Interviewer: The target is a HicA-like toxin, with this sequence: MPKRTEVIKKIEKAAKAHHMSFTIKRRGSNHDIYTLDGLMVPVGRHVEFTQRYAETVYKECETKLGKGWWR

The starting nanobody, numbered sequentially along its chain, is: QVQLQESGGGLVQAGGSLTLSCAVSGLTSDDGSMGWFRQAPGKEREFVAAISLALGVTYYTDSVKGRFTISRDNAKNTVFLQMNSLKPEDTAVYYCAAAENVLFSEIHRRDKYNYWGQGTQVTVSS

Backbone model:
């Protein structure tokens, strides 16, 4: 099961490669809202995600990072 | 096949409250969203509120923030819209909608919703 930190790190690395920022916008009780160069990306607060959930988060980033970027 | 049925509409005085319900059947995906749109006479159908089933988060149009709350009963597969502090400009036909594969960034987009109810009239008198 992917760890939350691994998911965030993967997005951060890809964002840097595209000259974009990936930073926290708002912390919440069940999820955090990150911004990826203006795109809101909700990320759950669990230590580990199901593979399906992690892929959903990656797909949220596709308009900025490219279709399929996470494969 | 996915079926959506709204209930709970009616006539209410300004400042009042109303709860809309949407019974959902046939939706097997947990990757989509469910939401509410509304259409006033002579206007386009506009986004009100939605819940991302995949991410478990809610999103509201600015004009209803703090007054409306969307929620879901997972056991009954029912979506609710609690409407408080109602104003005459909230008068519209309210539609329940579902999308099977919608991103949170697109959760407000009408063209992403594949399934729609018939609508329920909400009328707010001054």
């Amino acid at each position: 099961m992917p760890k939350r930190t691994e998911v965030i790190k993967k997005i951060e690395k890809a964002a840097k490669a595209h000259h974009m920022s990936f930073t926290i916008k708002r912390r919440g009780s069940n999820h955090d809202i990150y911004t990826l160069d203006g795109l809101m990306v909700p990320v759950g607060r669990h230590v580990e995600f199901t593979q399906r959930y992690a892929e959903t988060v990656y797909k949220e980033c596709e308009t900025k990072l490219g279709k399929g970027w996470w494969r | 096949q996915v079926q959506l049925q709204e209930s709970g509409g009616g006539l209410v005085q300004a400042g009042g409250s109303l709860t809309l319900s949407c019974a959902v059947s046939g939706l097997t995906s947990d990757d989509g969203s469910m939401g509410w749109f509304r259409q006033a006479p002579g206007k386009e159908r506009e986004f009100v509120a939605a819940i991302s089933l995949a991410l478990g988060v809610t999103y509201y149009t600015d004009s209803v923030k703090g007054r409306f709350t969307i929620s879901r009963d997972n056991a009954k597969n029912t979506v609710f819209l609690q409407m408080n502090s109602l104003k005459p400009e909230d008068t519209a036909v309210y539609y329940c909608a579902a999308a099977e594969n919608v991103l949170f960034s697109e959760i407000h987009r009408r063209d992403k919703y594949n399934y729609w109810g018939q609508g329920t009239q909400v009328t707010v008198s001054s």

Designer: Every structure here is a prediction, and every statement about binding is inferred from those structures without any measurement.

Interviewer: The first design is F104W, in the binder's CDR3. What does it do?

Designer: F104 rests against target P42 and makes a backbone hydrogen bond with target E60. With tryptophan, predicted affinity decreases, and the binder has no reliable placement. The larger ring may be hard to accommodate in this version of the interface.

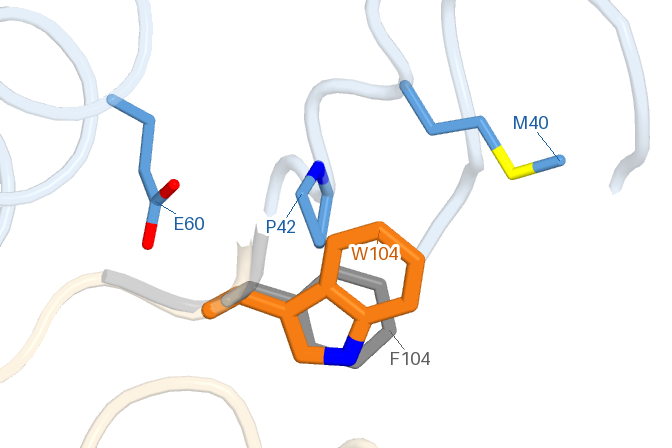
F104W near target M40, P42 and E60, with the old side chain gray, the new one orange and target residues blue. Here and below, any dashes link polar atoms that lie close in one sampled model; the discussion ignores those that don't recur across predictions.

Interviewer: What about L55V, in CDR2?

Designer: L55 lies against target P42 on a strand and Y53, T56 and E60 on a helix. Predicted affinity decreases, and the binding position becomes uncertain. Valine is also hydrophobic, but it is shorter and may not span that surface.

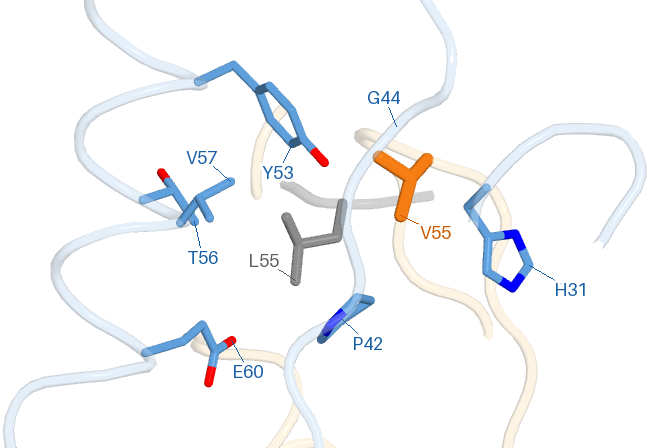
L55V with target residues including P42, Y53, T56 and E60.

Interviewer: And F104T, on the starting design again?

Designer: This removes the ring that covers target P42, and predicted affinity decreases. No dependable complex emerges. Threonine probably offers too little nonpolar surface to replace the ring.

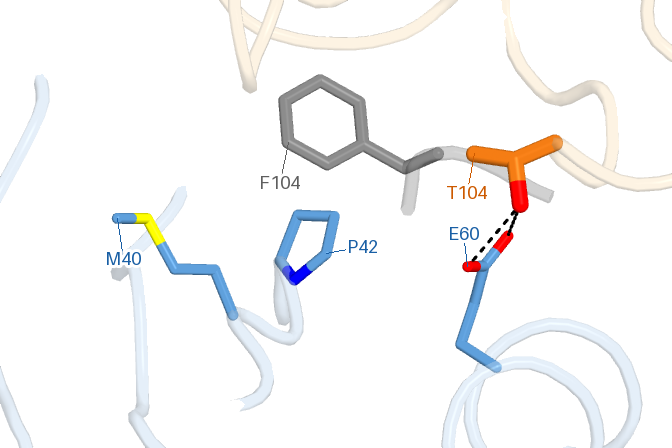
F104T beside target M40, P42 and E60.

Interviewer: How does F104Y compare?

Designer: It adds just a hydroxyl to the ring on target P42. Predicted affinity decreases here too, with no clear docking. Burying a hydroxyl without a partner could be costly, but there are no trustworthy contacts to check that against.

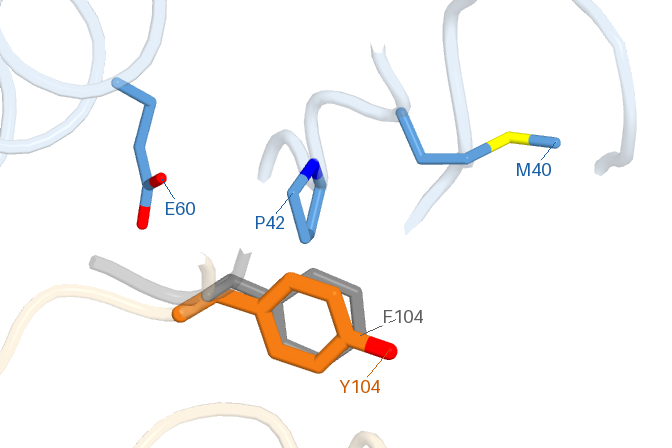
F104Y beside target M40, P42 and E60.

Interviewer: What happens with D31L, in CDR1?

Designer: Binder D31 forms a salt bridge with target R52. With leucine, predicted affinity is essentially unchanged, so the starting design stays. L31 has no lasting contact, while binder L55 gains a backbone hydrogen bond with target Y53. The bridge seems dispensable here, perhaps because binder D30 also pairs with R52.

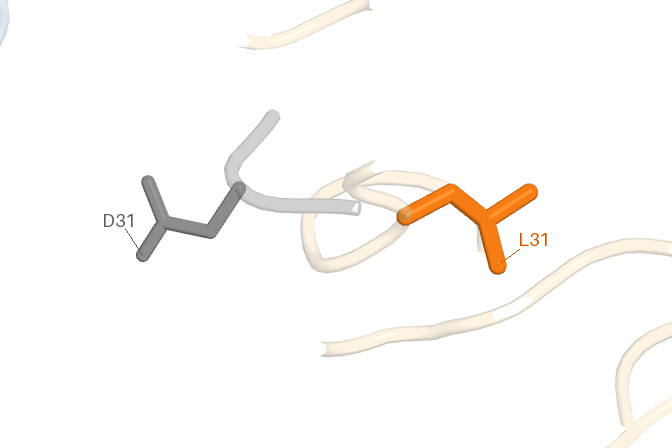
D31L, with the old binder laid onto the new pose and no target residue close enough to draw.

Interviewer: What does A54Y do in CDR2?

Designer: Binder A54 only grazes target Y53 and T56. Tyrosine brings a decrease in predicted affinity, and the complex is no longer well defined. A long, rigid ring may not fit so close to the helix.

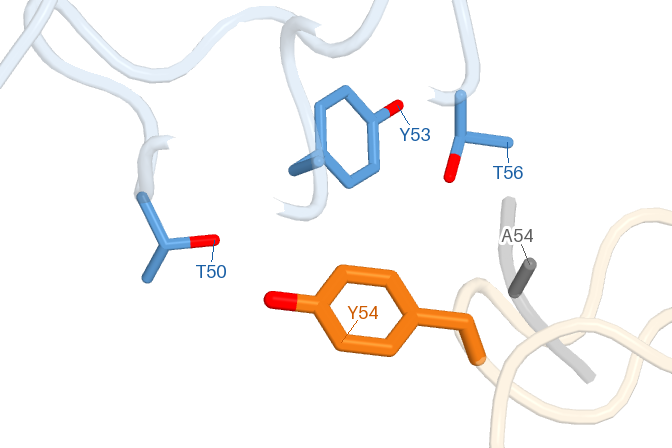
A54Y near target T50, Y53 and T56, with the variant laid onto the earlier design's pose.

Interviewer: And S52H, in the same loop?

Designer: Binder S52 has no consistent contact with the target. Predicted affinity increases, making this the best design so far. Histidine reaches far enough to brush target T56 and E60. It may add a little polar contact or support the loop, though such light contacts don't fully explain the gain.

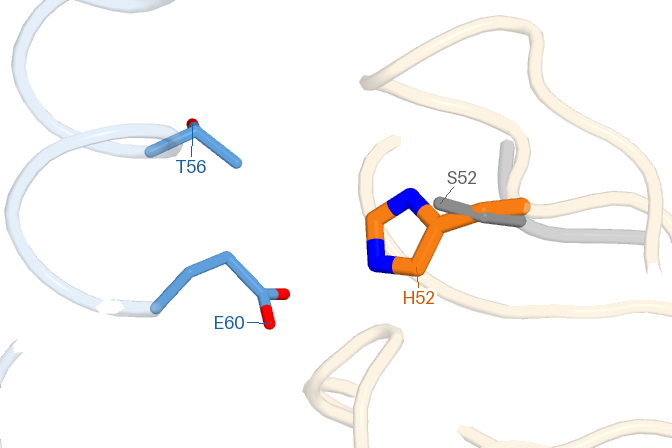
S52H near target T56 and E60.

Interviewer: With H52 carried forward, what comes of L55Q/S105K?

Designer: Here L55 sits against target Y53, T56 and E60, and S105 in CDR3 makes a backbone hydrogen bond with E60. Predicted affinity decreases sharply, leaving no credible binding position. Glutamine puts a polar group where leucine packed, and lysine may disturb CDR3, but their effects can't be separated.

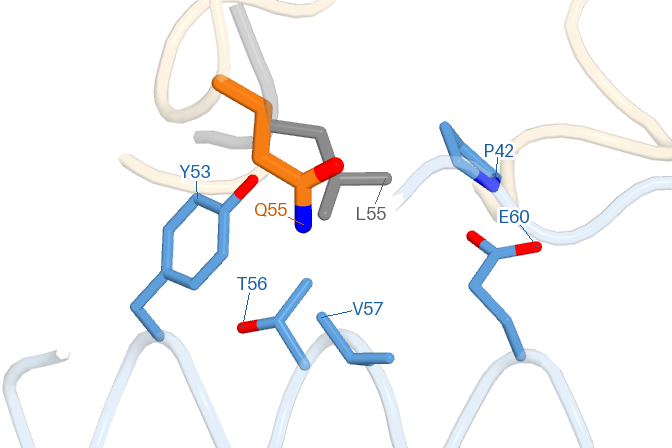
L55Q near target Y53, T56 and E60, with the variant laid onto the earlier design's pose.

Interviewer: What about Y59N, in CDR2?

Designer: Binder Y59 makes light contact with target M40. The change decreases predicted affinity. The shorter asparagine has no persistent contact with the target, so the ring may usefully cover the methionine or help hold the binder's own structure.

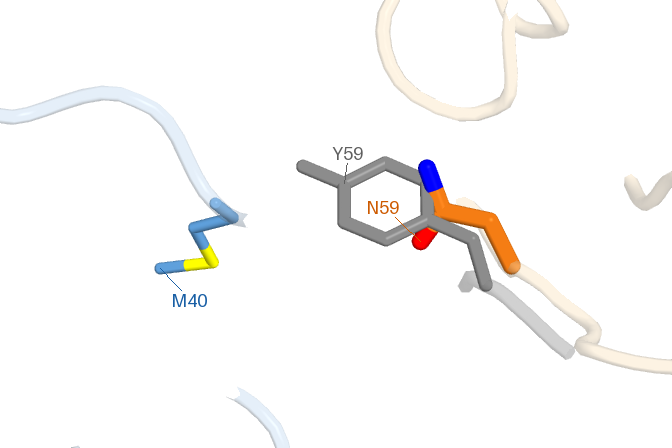
Y59N beside target M40.

Interviewer: How do L55V/F104Y behave together, on the H52 design?

Designer: They alter both the leucine on the target helix and the ring on target P42. There is a large decrease in predicted affinity, with no settled pose. Each was unfavorable alone in the starting design, and H52 apparently doesn't compensate for the pair.

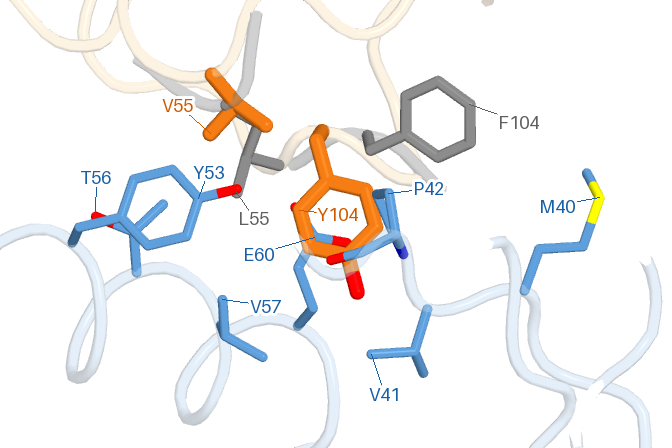
L55V/F104Y near target P42, Y53, T56 and E60, with the variant laid onto the earlier design's pose.

Interviewer: And L55G/L103I?

Designer: L55 covers target Y53, T56 and E60, while L103 in CDR3 also leans on E60. Predicted affinity decreases steeply, and the placement is unreliable. Glycine removes a whole side chain and loosens the backbone, which could be enough, but isoleucine's different branching may contribute.

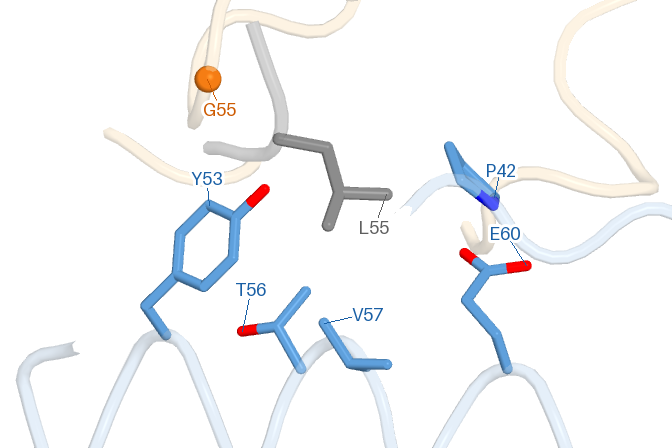
L55G near target Y53, T56 and E60, with the variant laid onto the earlier design's pose.

Interviewer: What does L55S do by itself?

Designer: It replaces that same helix-facing leucine with a small polar residue. Predicted affinity decreases greatly, again without a convincing complex. Together with L55V, this suggests that the position needs both leucine's reach and its hydrophobic surface.

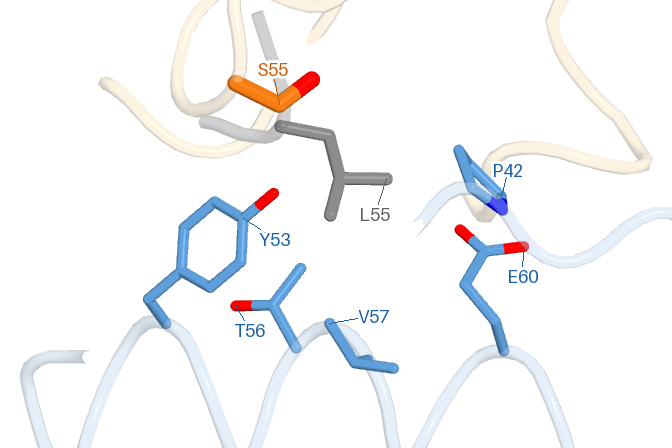
L55S near target Y53, T56 and E60, with the variant laid onto the earlier design's pose.

Interviewer: How about F104T/S105T?

Designer: F104 supplies the ring on target P42, and both residues make backbone hydrogen bonds with target E60. The result is a large decrease in predicted affinity and an uncertain pose. Losing the ring is a plausible cause, since F104T was unfavorable alone, but the share due to S105T is unknown.

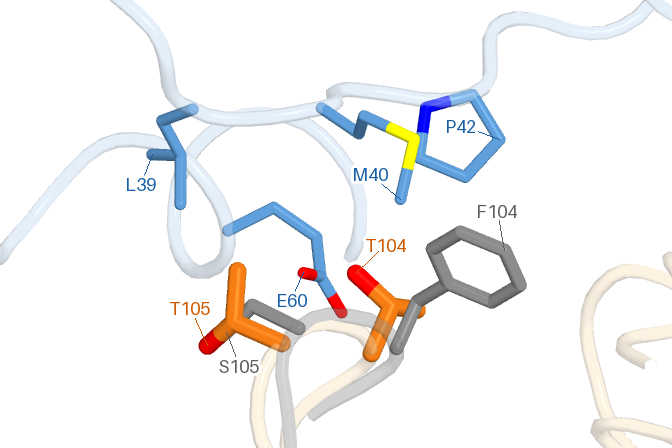
F104T/S105T near target M40, P42 and E60, with the variant laid onto the earlier design's pose.

Interviewer: What happens with V57A, in CDR2?

Designer: Binder V57 nestles against target H31 and P42, on the strands. Predicted affinity increases, so A57 joins H52 in the best design so far. Alanine touches the same residues, so the contacts alone don't explain it. A smaller side chain might let the loop sit more comfortably.

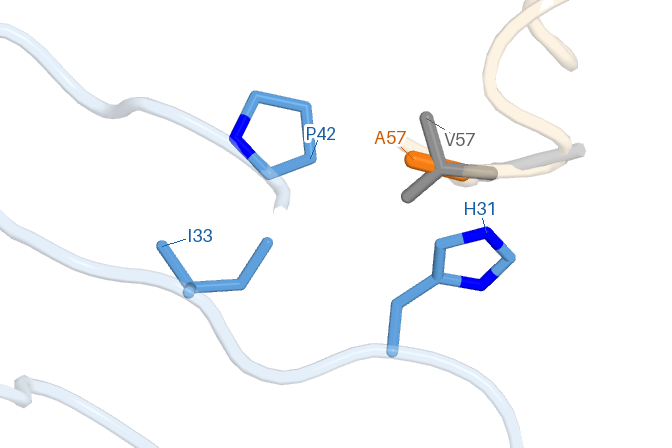
V57A near target H31, I33 and P42.

Interviewer: On that background, what does D30S/F104W do?

Designer: D30, in CDR1, has a salt bridge with target R52. F104 now contacts target M40 as well as P42, and has its backbone hydrogen bond with E60. Predicted affinity increases, and both changes are carried forward. S30 makes a hydrogen bond with R52, while W104 keeps the old contacts and extends to target I33. Binder L55 loses its packing with P42, and binder Y59 with M40.

Tryptophan was unfavorable in the starting design, so its context seems to matter. A57 lies over the same proline and may leave it room, but H52 and S30 are also new since then, and this gain can't be assigned to one change.

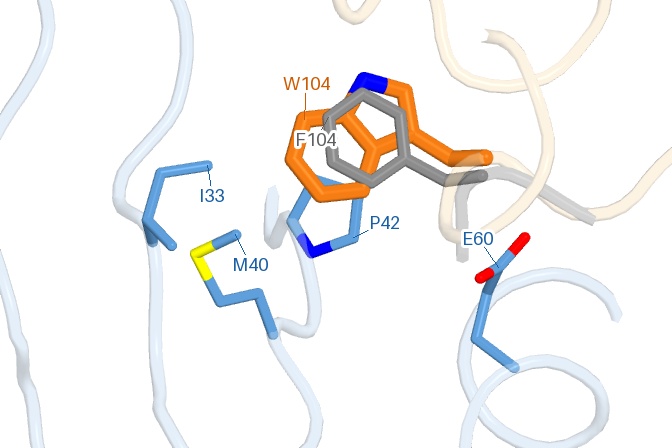
F104W near target I33, M40, P42 and E60.

Interviewer: What about A54H/L103R?

Designer: A54 just brushes target Y53 and T56, and L103 rests on target E60. Predicted affinity decreases sharply, with no dependable placement. Arginine might seem a natural partner for glutamate, but it replaces a packed leucine and brings its charge near target K59. Histidine may also fit poorly at 54, as tyrosine seemed to. Either could be responsible.

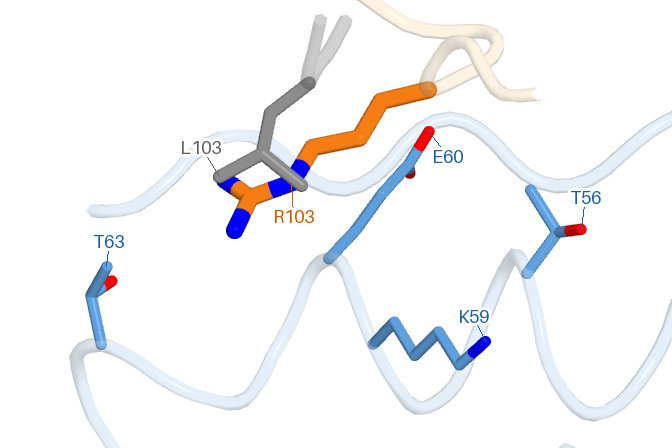
L103R near target T56, K59, E60 and T63.

Interviewer: S30D/A57V restores two starting residues while keeping W104. How does it fare?

Designer: S30 has its hydrogen bond with target R52, and A57 contacts target H31 and P42. Restoring both causes a large decrease in predicted affinity. D30 packs against R52 and regains the salt bridge, and binder V57 keeps alanine's partners, but L55 loses a backbone hydrogen bond with target Y53. Valine and tryptophan may crowd each other and shift CDR2, although the pair doesn't isolate that. Regaining a salt bridge doesn't guarantee a better prediction.

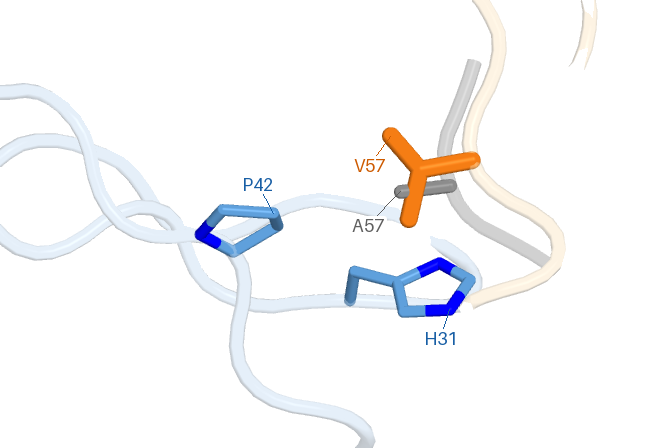
A57V beside target H31 and P42.

Interviewer: Back on the design with S30 and A57, what does A54I do?

Designer: Alanine has only glancing contact with target Y53 and T56. With isoleucine, predicted affinity increases, giving a new best design so far. I54 packs against target R52, Y53 and T56, and binder D31 gains a salt bridge with target K59. A branched aliphatic side chain seems to fill space along the helix where rings may not fit, though tyrosine and histidine were tried in different contexts.

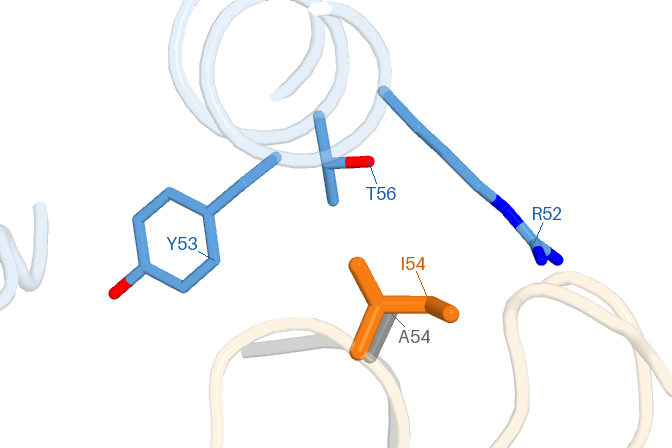
A54I near target R52, Y53 and T56.

Interviewer: With I54 in place, what about W104S?

Designer: W104 covers target I33, M40 and P42 and has the backbone hydrogen bond with E60. Predicted affinity decreases. Serine keeps that bond and the P42 contact, and adds another hydrogen bond with E60, but no longer reaches I33 or M40. Elsewhere, binder D31 loses its bridge to target K59, binder A57 its contact with target H31, and binder S105 its backbone bond with E60. The ring probably steadies the wider interface in a way one polar bond can't.

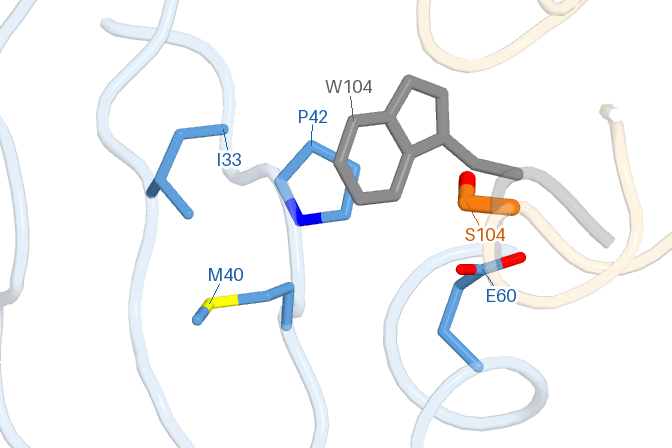
W104S near target I33, M40, P42 and E60.

Interviewer: Which design is best overall?

Designer: The one carrying D30S/S52H/A54I/V57A/F104W. Its predicted affinity increases greatly over the start, and its interface is modelled with confidence. Its sequence is: QVQLQESGGGLVQAGGSLTLSCAVSGLTSSDGSMGWFRQAPGKEREFVAAIHLILGATYYTDSVKGRFTISRDNAKNTVFLQMNSLKPEDTAVYYCAAAENVLWSEIHRRDKYNYWGQGTQVTVSS

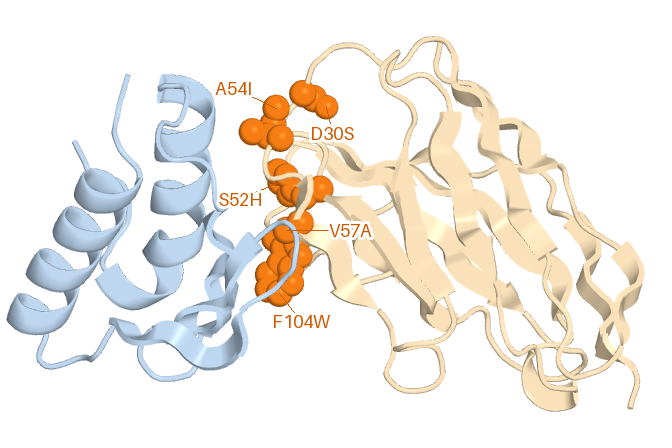
The whole final complex, with the target pale blue, the binder pale orange and side chains that differ from the start as orange spheres.

Interviewer: What does this target want from a binder?

Designer: The predictions favor hydrophobic coverage of two neighboring surfaces. On the helix, binder I54 packs against target R52, Y53 and T56, while binder L55 covers target Y53, T56, V57 and E60 and makes a backbone hydrogen bond with Y53. On the strands, they favor a large aromatic at binder 104 over target I33, M40 and P42. Tryptophan suits that spot in the company of a small A57 and S30.

Around that core, binder L103 rests on target E60, binder 104 and 105 make backbone hydrogen bonds with it, and binder D31 pairs with target R52 and K59. The predictions also favor H52 and Y59 in the binder, though neither is a main contact in the final model.

They disfavor shorter or polar residues at binder 55, small residues or tyrosine at 104, tyrosine at 54, and W104 combined with the original D30 and V57. Overall, they favor well-fitted nonpolar side chains over trading that packing for an extra polar contact.